# A nanobody at the surface of N(4)-acetylcytidine amidohydrolase

We begin with a nanobody of 126 residues, modelled with all three CDR loops against its target, N(4)-acetylcytidine amidohydrolase from Vibrio atlanticus.

Here is the starting design: EVQLLESGGGLVQPGGSLRLSCAASGFKFYVALMSWVRQAPGKGPEWVSGIQSFLQFTYYADSVQGRFTISRDNSKNTLYLQMNSLRAEDTAVYYCARARLRGFGSPRGLLILVSRGQGTLVTVSS

And here is the target: MTAPTTMTFFERFETDILSGKKTITIRDESERNYQPGSVVEVSTLEQGRVFCNLKIISVEPILFYDLGEFHAQQENMTLDVLKDVIQDIYPGISQLYVVSYELV

Co-folded model of the target and the binder:
Amino acid sequence: MTAPTTMTFFERFETDILSGKKTITIRDESERNYQPGSVVEVSTLEQGRVFCNLKIISVEPILFYDLGEFHAQQENMTLDVLKDVIQDIYPGISQLYVVSYELV
Amino acid sequence: EVQLLESGGGLVQPGGSLRLSCAASGFKFYVALMSWVRQAPGKGPEWVSGIQSFLQFTYYADSVQGRFTISRDNSKNTLYLQMNSLRAEDTAVYYCARARLRGFGSPRGLLILVSRGQGTLVTVSS
Repeated sequence: MTAPTTMTFFERFETDILSGKKTITIRDESERNYQPGSVVEVSTLEQGRVFCNLKIISVEPILFYDLGEFHAQQENMTLDVLKDVIQDIYPGISQLYVVSYELV
Repeated sequence: EVQLLESGGGLVQPGGSLRLSCAASGFKFYVALMSWVRQAPGKGPEWVSGIQSFLQFTYYADSVQGRFTISRDNSKNTLYLQMNSLRAEDTAVYYCARARLRGFGSPRGLLILVSRGQGTLVTVSS
């Protein structure tokens, strides 16, 4: 099983990632295999434009209803909107994974 | 129950314009990825354009880039497609669709069709 070497984000998050304001991403089980300590190449989802590299710090499970104001702040949304967006992307999801990273 | 009701189709000459509308109900429109899908006679469905407000995500098929503009009004639960510089090749049934991305790591073009309307016919006479 090979750890991923790339990661994509919606373009709206690029500025917050580059400034260090966004240090986590919330993913489902299919993206739980990021390896702490590894470096991934980051691109926009919309056009595949590479814009940075991130070092993976940790991958930790979280329950959907344990999402809080920290996670909402990280996504630049209110908590209610964040939860609605997550359920639209991942219908019925109960367990998510917080991938923490730092800019390199 | 999800309902998607398209309107605005019709017969138009090449070079002309049409504006399609889609009234939506039965789901949380404001967070949904909304799309237009078209199906030309004898061809498979094609994703034309899509839009998601909170993710600031918008896409267009290469064949319509620069000619078509997708928009939405979340206060009215309405999706629009402004079609300019129409060509005979744009002749198709146009469907309003609710779509979903297959996760954050999916290649572009791996959209999941959640639901669609009955469609509105656009005919561009050659």

Every structure and binding effect we discuss is computed, with nothing measured. Numbering runs sequentially along each chain rather than following an antibody scheme.

In CDR1, K28, Y30 and V31 gather around the target's D84. In CDR2, F54 rests on the target's V81 and makes a backbone hydrogen bond to its R12. In CDR3, R98 forms a salt bridge with the target's D88, while F104 lies against target residues F10, R27, I89 and Y90. Each step makes replacements in the best binder so far, which we call the current lead.

## The middle of CDR3 and its CDR1 neighbours

Step 1 is F104->S, and in silico, affinity falls far below that of the starting design. The phenylalanine has a backbone hydrogen bond to the target's T8 and several hydrophobic partners. With serine, the binder cannot be placed reliably, so we can only infer that a small polar group fails to stand in for the ring.

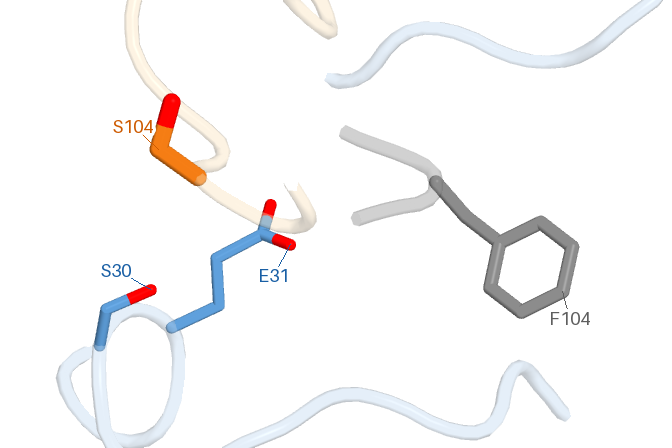
F104->S near target S30 and E31, with the old binder laid onto the new pose, the old side chain gray, the new one orange and target residues blue. Throughout, dashed lines are the polar contacts of just the one model drawn; the text counts only contacts that most of the models share.

Step 2 is V31->I, after which the binder is predicted to bind much as before. Both side chains lie on the target's D84 and V85, so the extra carbon finds no new partner. We keep valine.

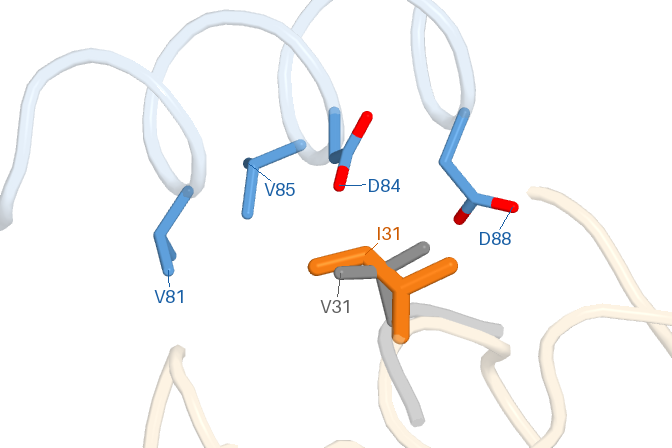
V31->I beside target V81, D84, V85 and D88.

Step 3, A32->S/G105->E, is flagged for a large predicted gain in affinity. S32 hydrogen bonds to the target's D88, which alanine only grazes. Where glycine hardly meets the target, E105 makes a salt bridge with its K22, hydrogen bonds to T25 and the backbone of I26, and lies against F13. It also pairs backbone to backbone with the target's F10.

These partners plausibly offset the nearby negative charge of the target's E75. Meanwhile, the binder's F104 trades target F10 and R27 for I26 and E75. This step alone cannot divide the credit, and both replacements enter the current lead.

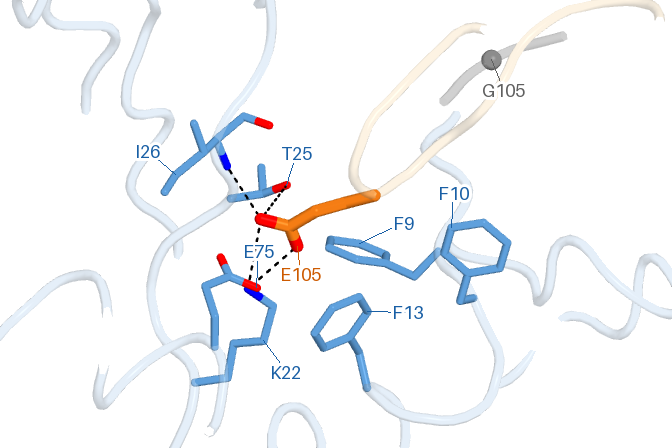
G105->E among target F10, F13, K22, T25, I26 and E75, with the old binder laid onto the new pose.

In step 4, F104->L leaves predicted binding essentially unchanged. The ring now sits among the target's I26, E75, M77, L82, V85, I86, I89 and Y90. Leucine reaches fewer of these but retains E75, L82, I86, I89 and a backbone hydrogen bond to Y90. A smaller hydrophobic group seems sufficient, though the current lead keeps phenylalanine.

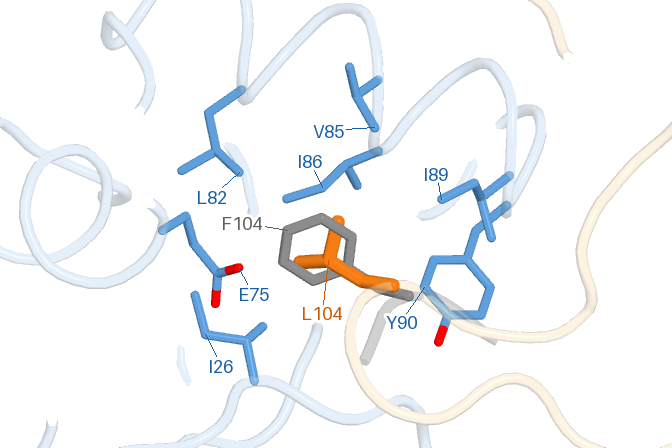
F104->L among target I26, E75, L82, I86, I89 and Y90.

Relative to the current lead, step 5, S32->A/Q56->E, gives an equivalent binder in the model. Alanine gives up the hydrogen bond to the target's D88. Glutamate leans on the target's R12 just as glutamine does, without forming a salt bridge. Unless these effects cancel, S32 contributes little, which points toward E105 as the source of the earlier gain. Neither replacement is kept.

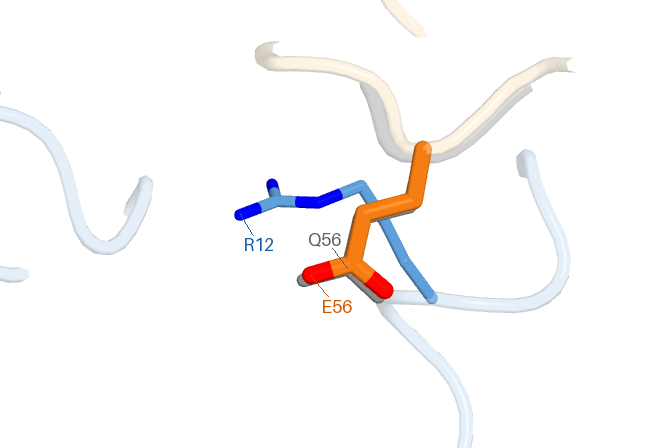
Q56->E next to target R12.

## CDR2 and the surface around the target's F10

Step 6 is P107->S, and computed affinity improves over the current lead. Proline touches the target's F10 and L45, whereas serine keeps only F10, and the binder's S106 loses a hydrogen bond to the backbone of target T8. The contacts do not explain the gain; perhaps removing proline's rigid ring lets the loop settle more easily. We carry S107 forward.

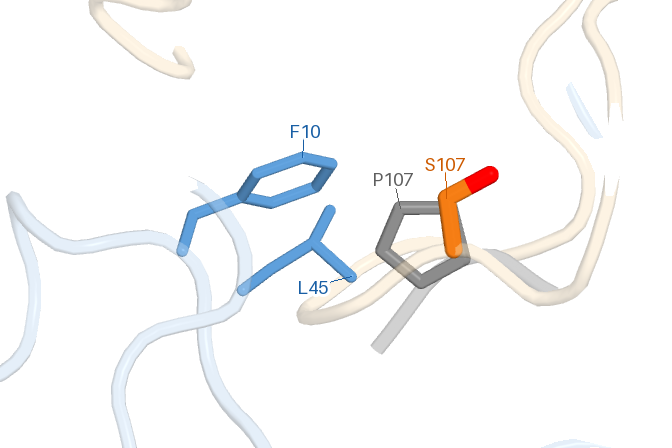
P107->S beside target F10 and L45.

After step 7, F54->V, the binder is expected to bind far more loosely. Phenylalanine covers the target's V81 and V85 and makes a backbone hydrogen bond to its R12. Valine loses all of this and touches target M77 instead, while contacts shift in both CDR1 and CDR2. The short, branched side chain apparently cannot span the same space, and F54 stays.

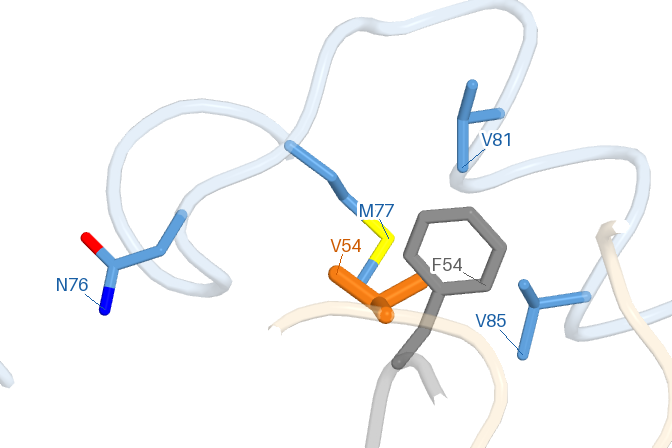
F54->V near target N76, M77, V81 and V85.

Step 8, T58->I, is flagged for a predicted loss of affinity. Neither residue makes lasting contact with the target, and the contacts that change are over in CDR3, so there is no direct explanation. Threonine may help support the shape of CDR2, and we retain it.

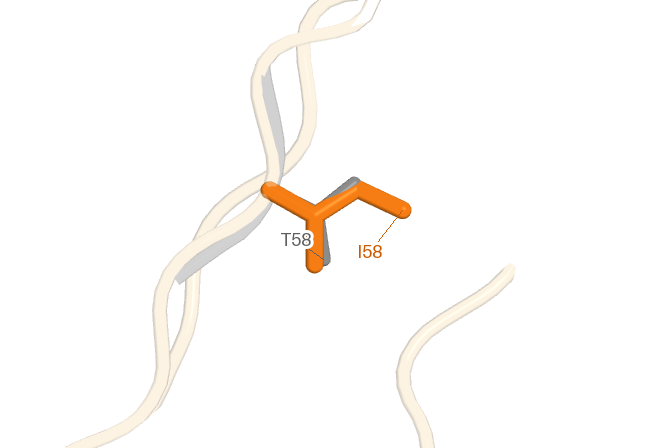
T58->I, with no target residue close enough to be drawn.

In step 9, F54->Y/E105->G greatly weakens modelled binding. Tyrosine keeps the target's R12 and V81 but loses V85. Glycine gives up the entire network with target K22, T25 and I26, and the binder's F104 comes away from target I26 and E75. The missing glutamate is the natural suspect, although two residues change together. The pair is dropped.

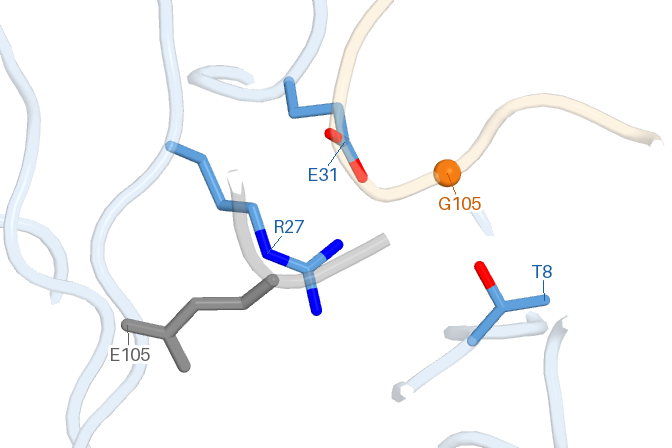
E105->G near target T8, R27 and E31, with the old binder laid onto the new pose.

Step 10 is F54->Y alone, which makes a binder predicted to be equivalent to the current lead. Tyrosine preserves the contacts with the target's V81, V85 and R12, so either aromatic ring seems to serve. That lets us assign the loss in step 9 chiefly to E105->G. The current lead is unchanged.

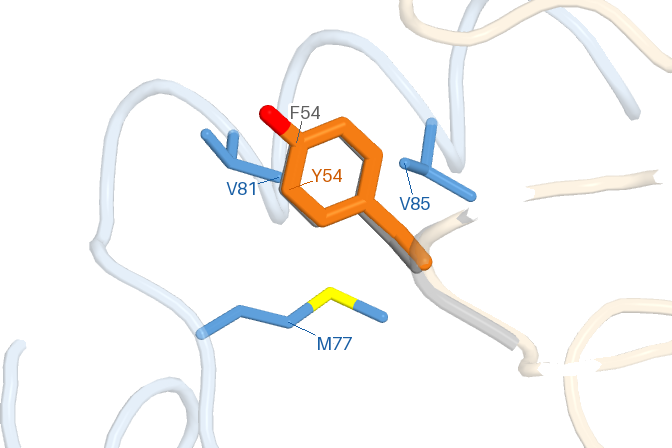
F54->Y beside target M77, V81 and V85.

## Along the CDR3 loop

Step 11 is S107->L, and in silico, affinity declines relative to the current lead. Leucine lies on the target's L45 instead of F10, and the binder's S106 shifts its hydrogen bond with target T8 onto that residue's backbone. Serine now outperforms both proline and leucine, suggesting that a small polar residue suits this part of the loop. It stays.

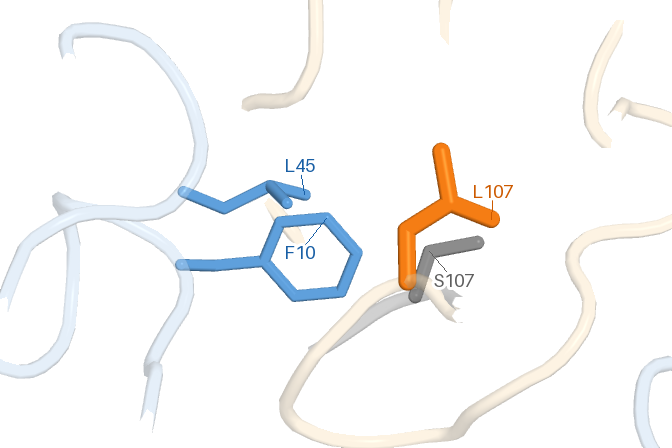
S107->L beside target F10 and L45.

After step 12, Y30->N/G103->F, the binder is predicted to bind far more loosely. In the current lead, Y30 rests on and hydrogen bonds to the target's D84, while G103 only brushes its F10, I89 and Y90. The variant has no dependable pose from which to read new contacts. Shortening residue 30 could cost its hold, or a ring at 103 could crowd the loop, but we cannot separate the two. Neither is kept.

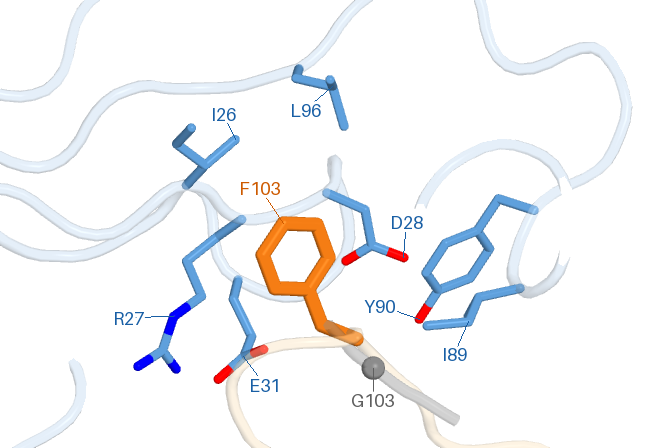
G103->F near target I26, R27, D28, E31, I89 and Y90.

Step 13, R100->M, is flagged for a drop in computed affinity. Arginine lies along the target's I89 and P91, and methionine keeps only P91. Arginine's reach may matter, as may its positive charge near the target's acidic D88, although they form no salt bridge. R100 remains.

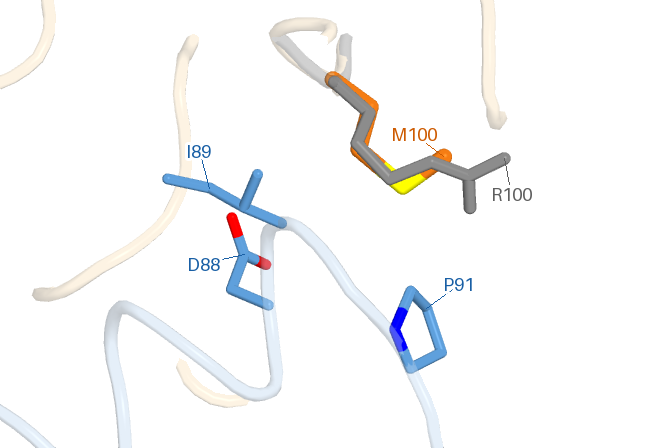
R100->M beside target D88, I89 and P91.

In step 14, R108->Y leaves predicted binding about where it is. Tyrosine keeps arginine's contact with the target's E31, touches its T8, and hydrogen bonds to R27 and E31. Elsewhere, however, the binder's S32 and S106 lose their hydrogen bonds to target D88 and T8. Gains and losses may balance, and we stay with arginine.

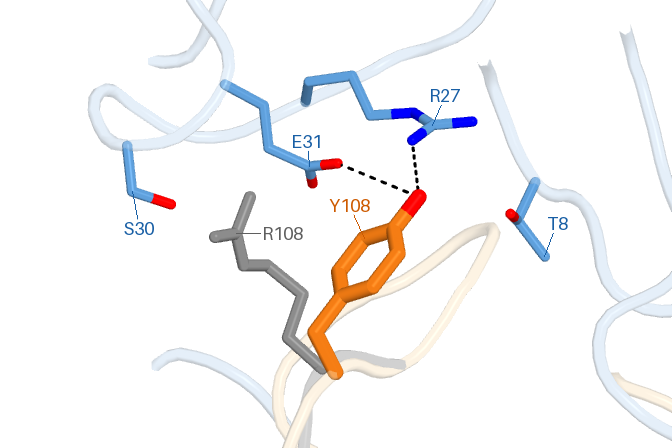
R108->Y among target T8, R27, S30 and E31.

Step 15 returns to F104->L, which gives a better predicted binder than the current lead. Leucine lets go of the target's M77 and V85 but holds I26, E75, L82, I86, I89 and the backbone hydrogen bond to Y90. The binder's F54 picks up target M77, its L55 gains a backbone hydrogen bond to target R12, and its R108 pairs with target D28.

The same replacement is neutral in step 4, and the only sequence difference is serine at 107. Perhaps a less constrained loop seats leucine better, since this time it reaches the target's I26. L104 joins the current lead.

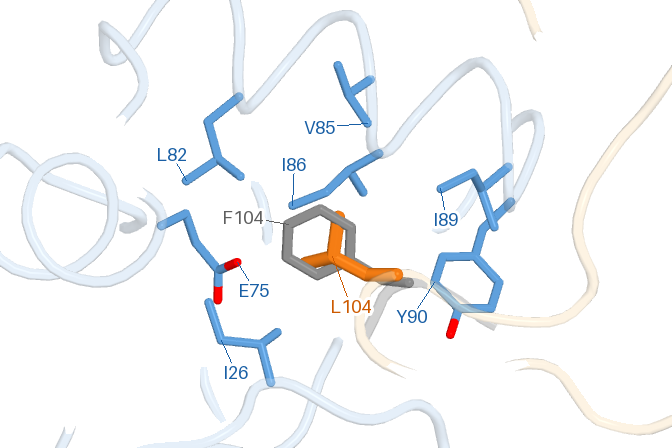
F104->L among target I26, E75, L82, V85, I86, I89 and Y90.

Step 16 is E105->D, and computed affinity falls far below the current lead. Aspartate keeps the salt bridge to the target's K22 and the hydrogen bonds to its T25 and F10, and even adds a salt bridge to R27. It loses the hydrogen bond to the backbone of target I26. Being one carbon shorter, it may fit the site poorly, though the contacts alone hardly explain so large a loss. We keep glutamate.

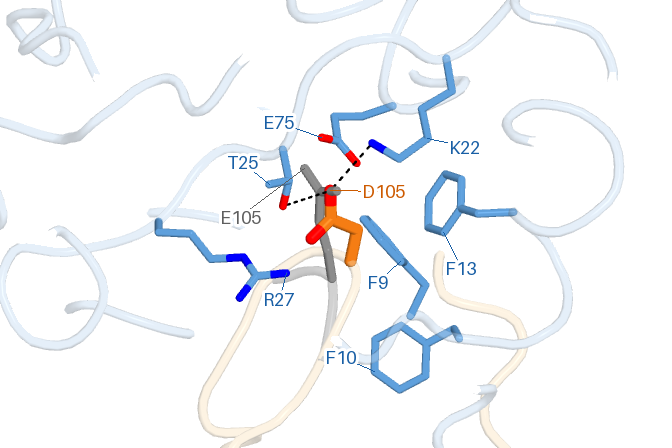
E105->D among target F10, F13, K22, T25, R27 and E75.

## Around the target's F10, R12 and F13

After step 17, L101->Y, the binder is expected to bind more loosely. Both residues rest on the target's F10, but CDR2 rearranges: F54 leaves target M77, L55 loses its backbone hydrogen bond to target R12, and Q56 comes off that arginine. The larger ring may be disturbing the neighbouring loop. L101 stays.

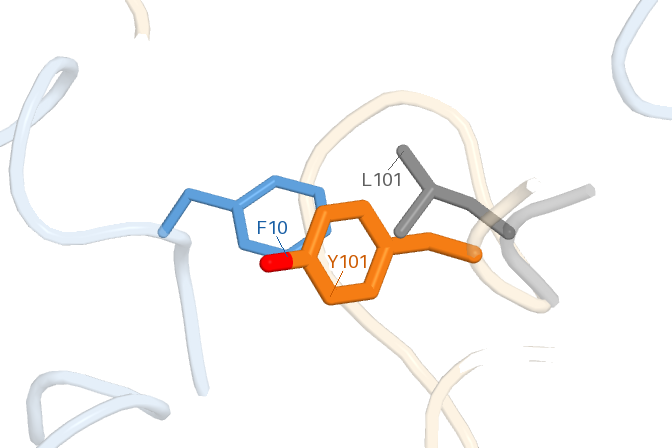
L101->Y against target F10.

Step 18, E105->L, is flagged for a large predicted loss of affinity. Leucine touches the target's F10 and F13 and makes a backbone hydrogen bond to its T8, but cannot replace the polar bonds to K22, T25 and I26. The binder's L104 also loses target L82 and I86. With glycine, aspartate and leucine all faring much worse, this site appears to need both charge and reach, and E105 is retained.

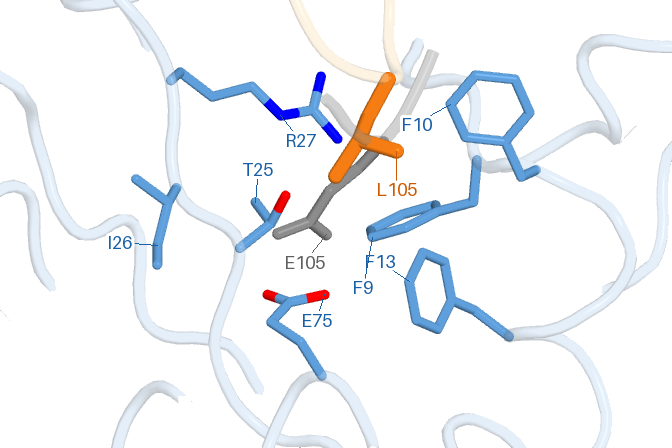
E105->L among target F10, F13, T25, I26, R27 and E75.

In step 19, L33->R sharply weakens modelled binding. Leucine scarcely reaches the target's D88, whereas arginine brings a positive charge close to its R12. The binder's L55 loses its backbone hydrogen bond to that residue, and Q56 loses contact with it. Repulsion is a plausible cause, perhaps along with disturbed packing inside the binder. The replacement is dropped.

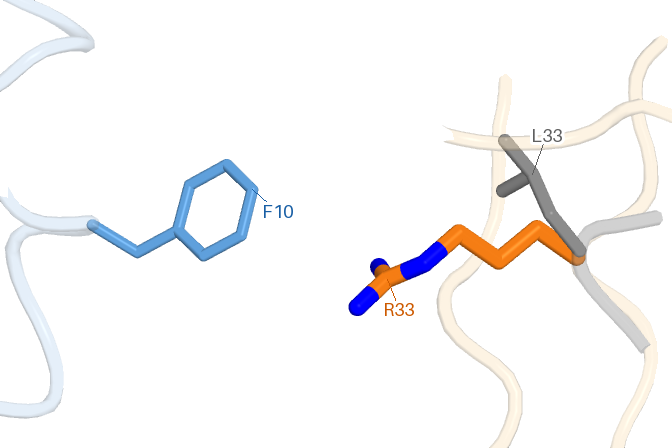
L33->R with target F10.

## The interface as a whole

The best design overall comes from step 15 and carries A32->S/F104->L/G105->E/P107->S. It is predicted to bind far better than the starting design, and its interface is modelled with confidence.

Here is its sequence: EVQLLESGGGLVQPGGSLRLSCAASGFKFYVSLMSWVRQAPGKGPEWVSGIQSFLQFTYYADSVQGRFTISRDNSKNTLYLQMNSLRAEDTAVYYCARARLRGLESSRGLLILVSRGQGTLVTVSS

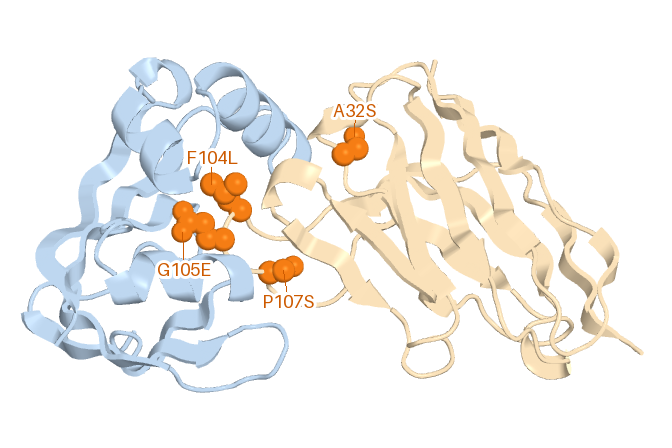
The whole final complex, with the target pale blue, the binder pale orange and the side chains that differ from the start as orange spheres.

So what does this target want? Above all, the predictions favor two adjacent anchors in CDR3. One is glutamate at 105, long enough to engage the target's K22, T25 and I26 backbone together. The other is a sizeable hydrophobic residue at 104, against target L82, I86 and I89, with leucine preferred once serine occupies 107.

Around those anchors, they favor an aromatic ring at 54 over the target's V81 and V85, arginine at 100 along its I89 and P91, and leucine at 101 and serine at 107 on its F10. Threonine is preferred to isoleucine at 58, for reasons the contacts do not reveal. The binder's K28 and R98 pair with target D84 and D88, though neither is tested by replacement. Positions 31, 32, 56 and 108 tolerate the alternatives tried.

The predictions argue against shortening or neutralizing the side chain at 105, putting serine at 104 or valine at 54, adding bulk at 101 or 107, and placing a positive charge at 33, close to the target's R12.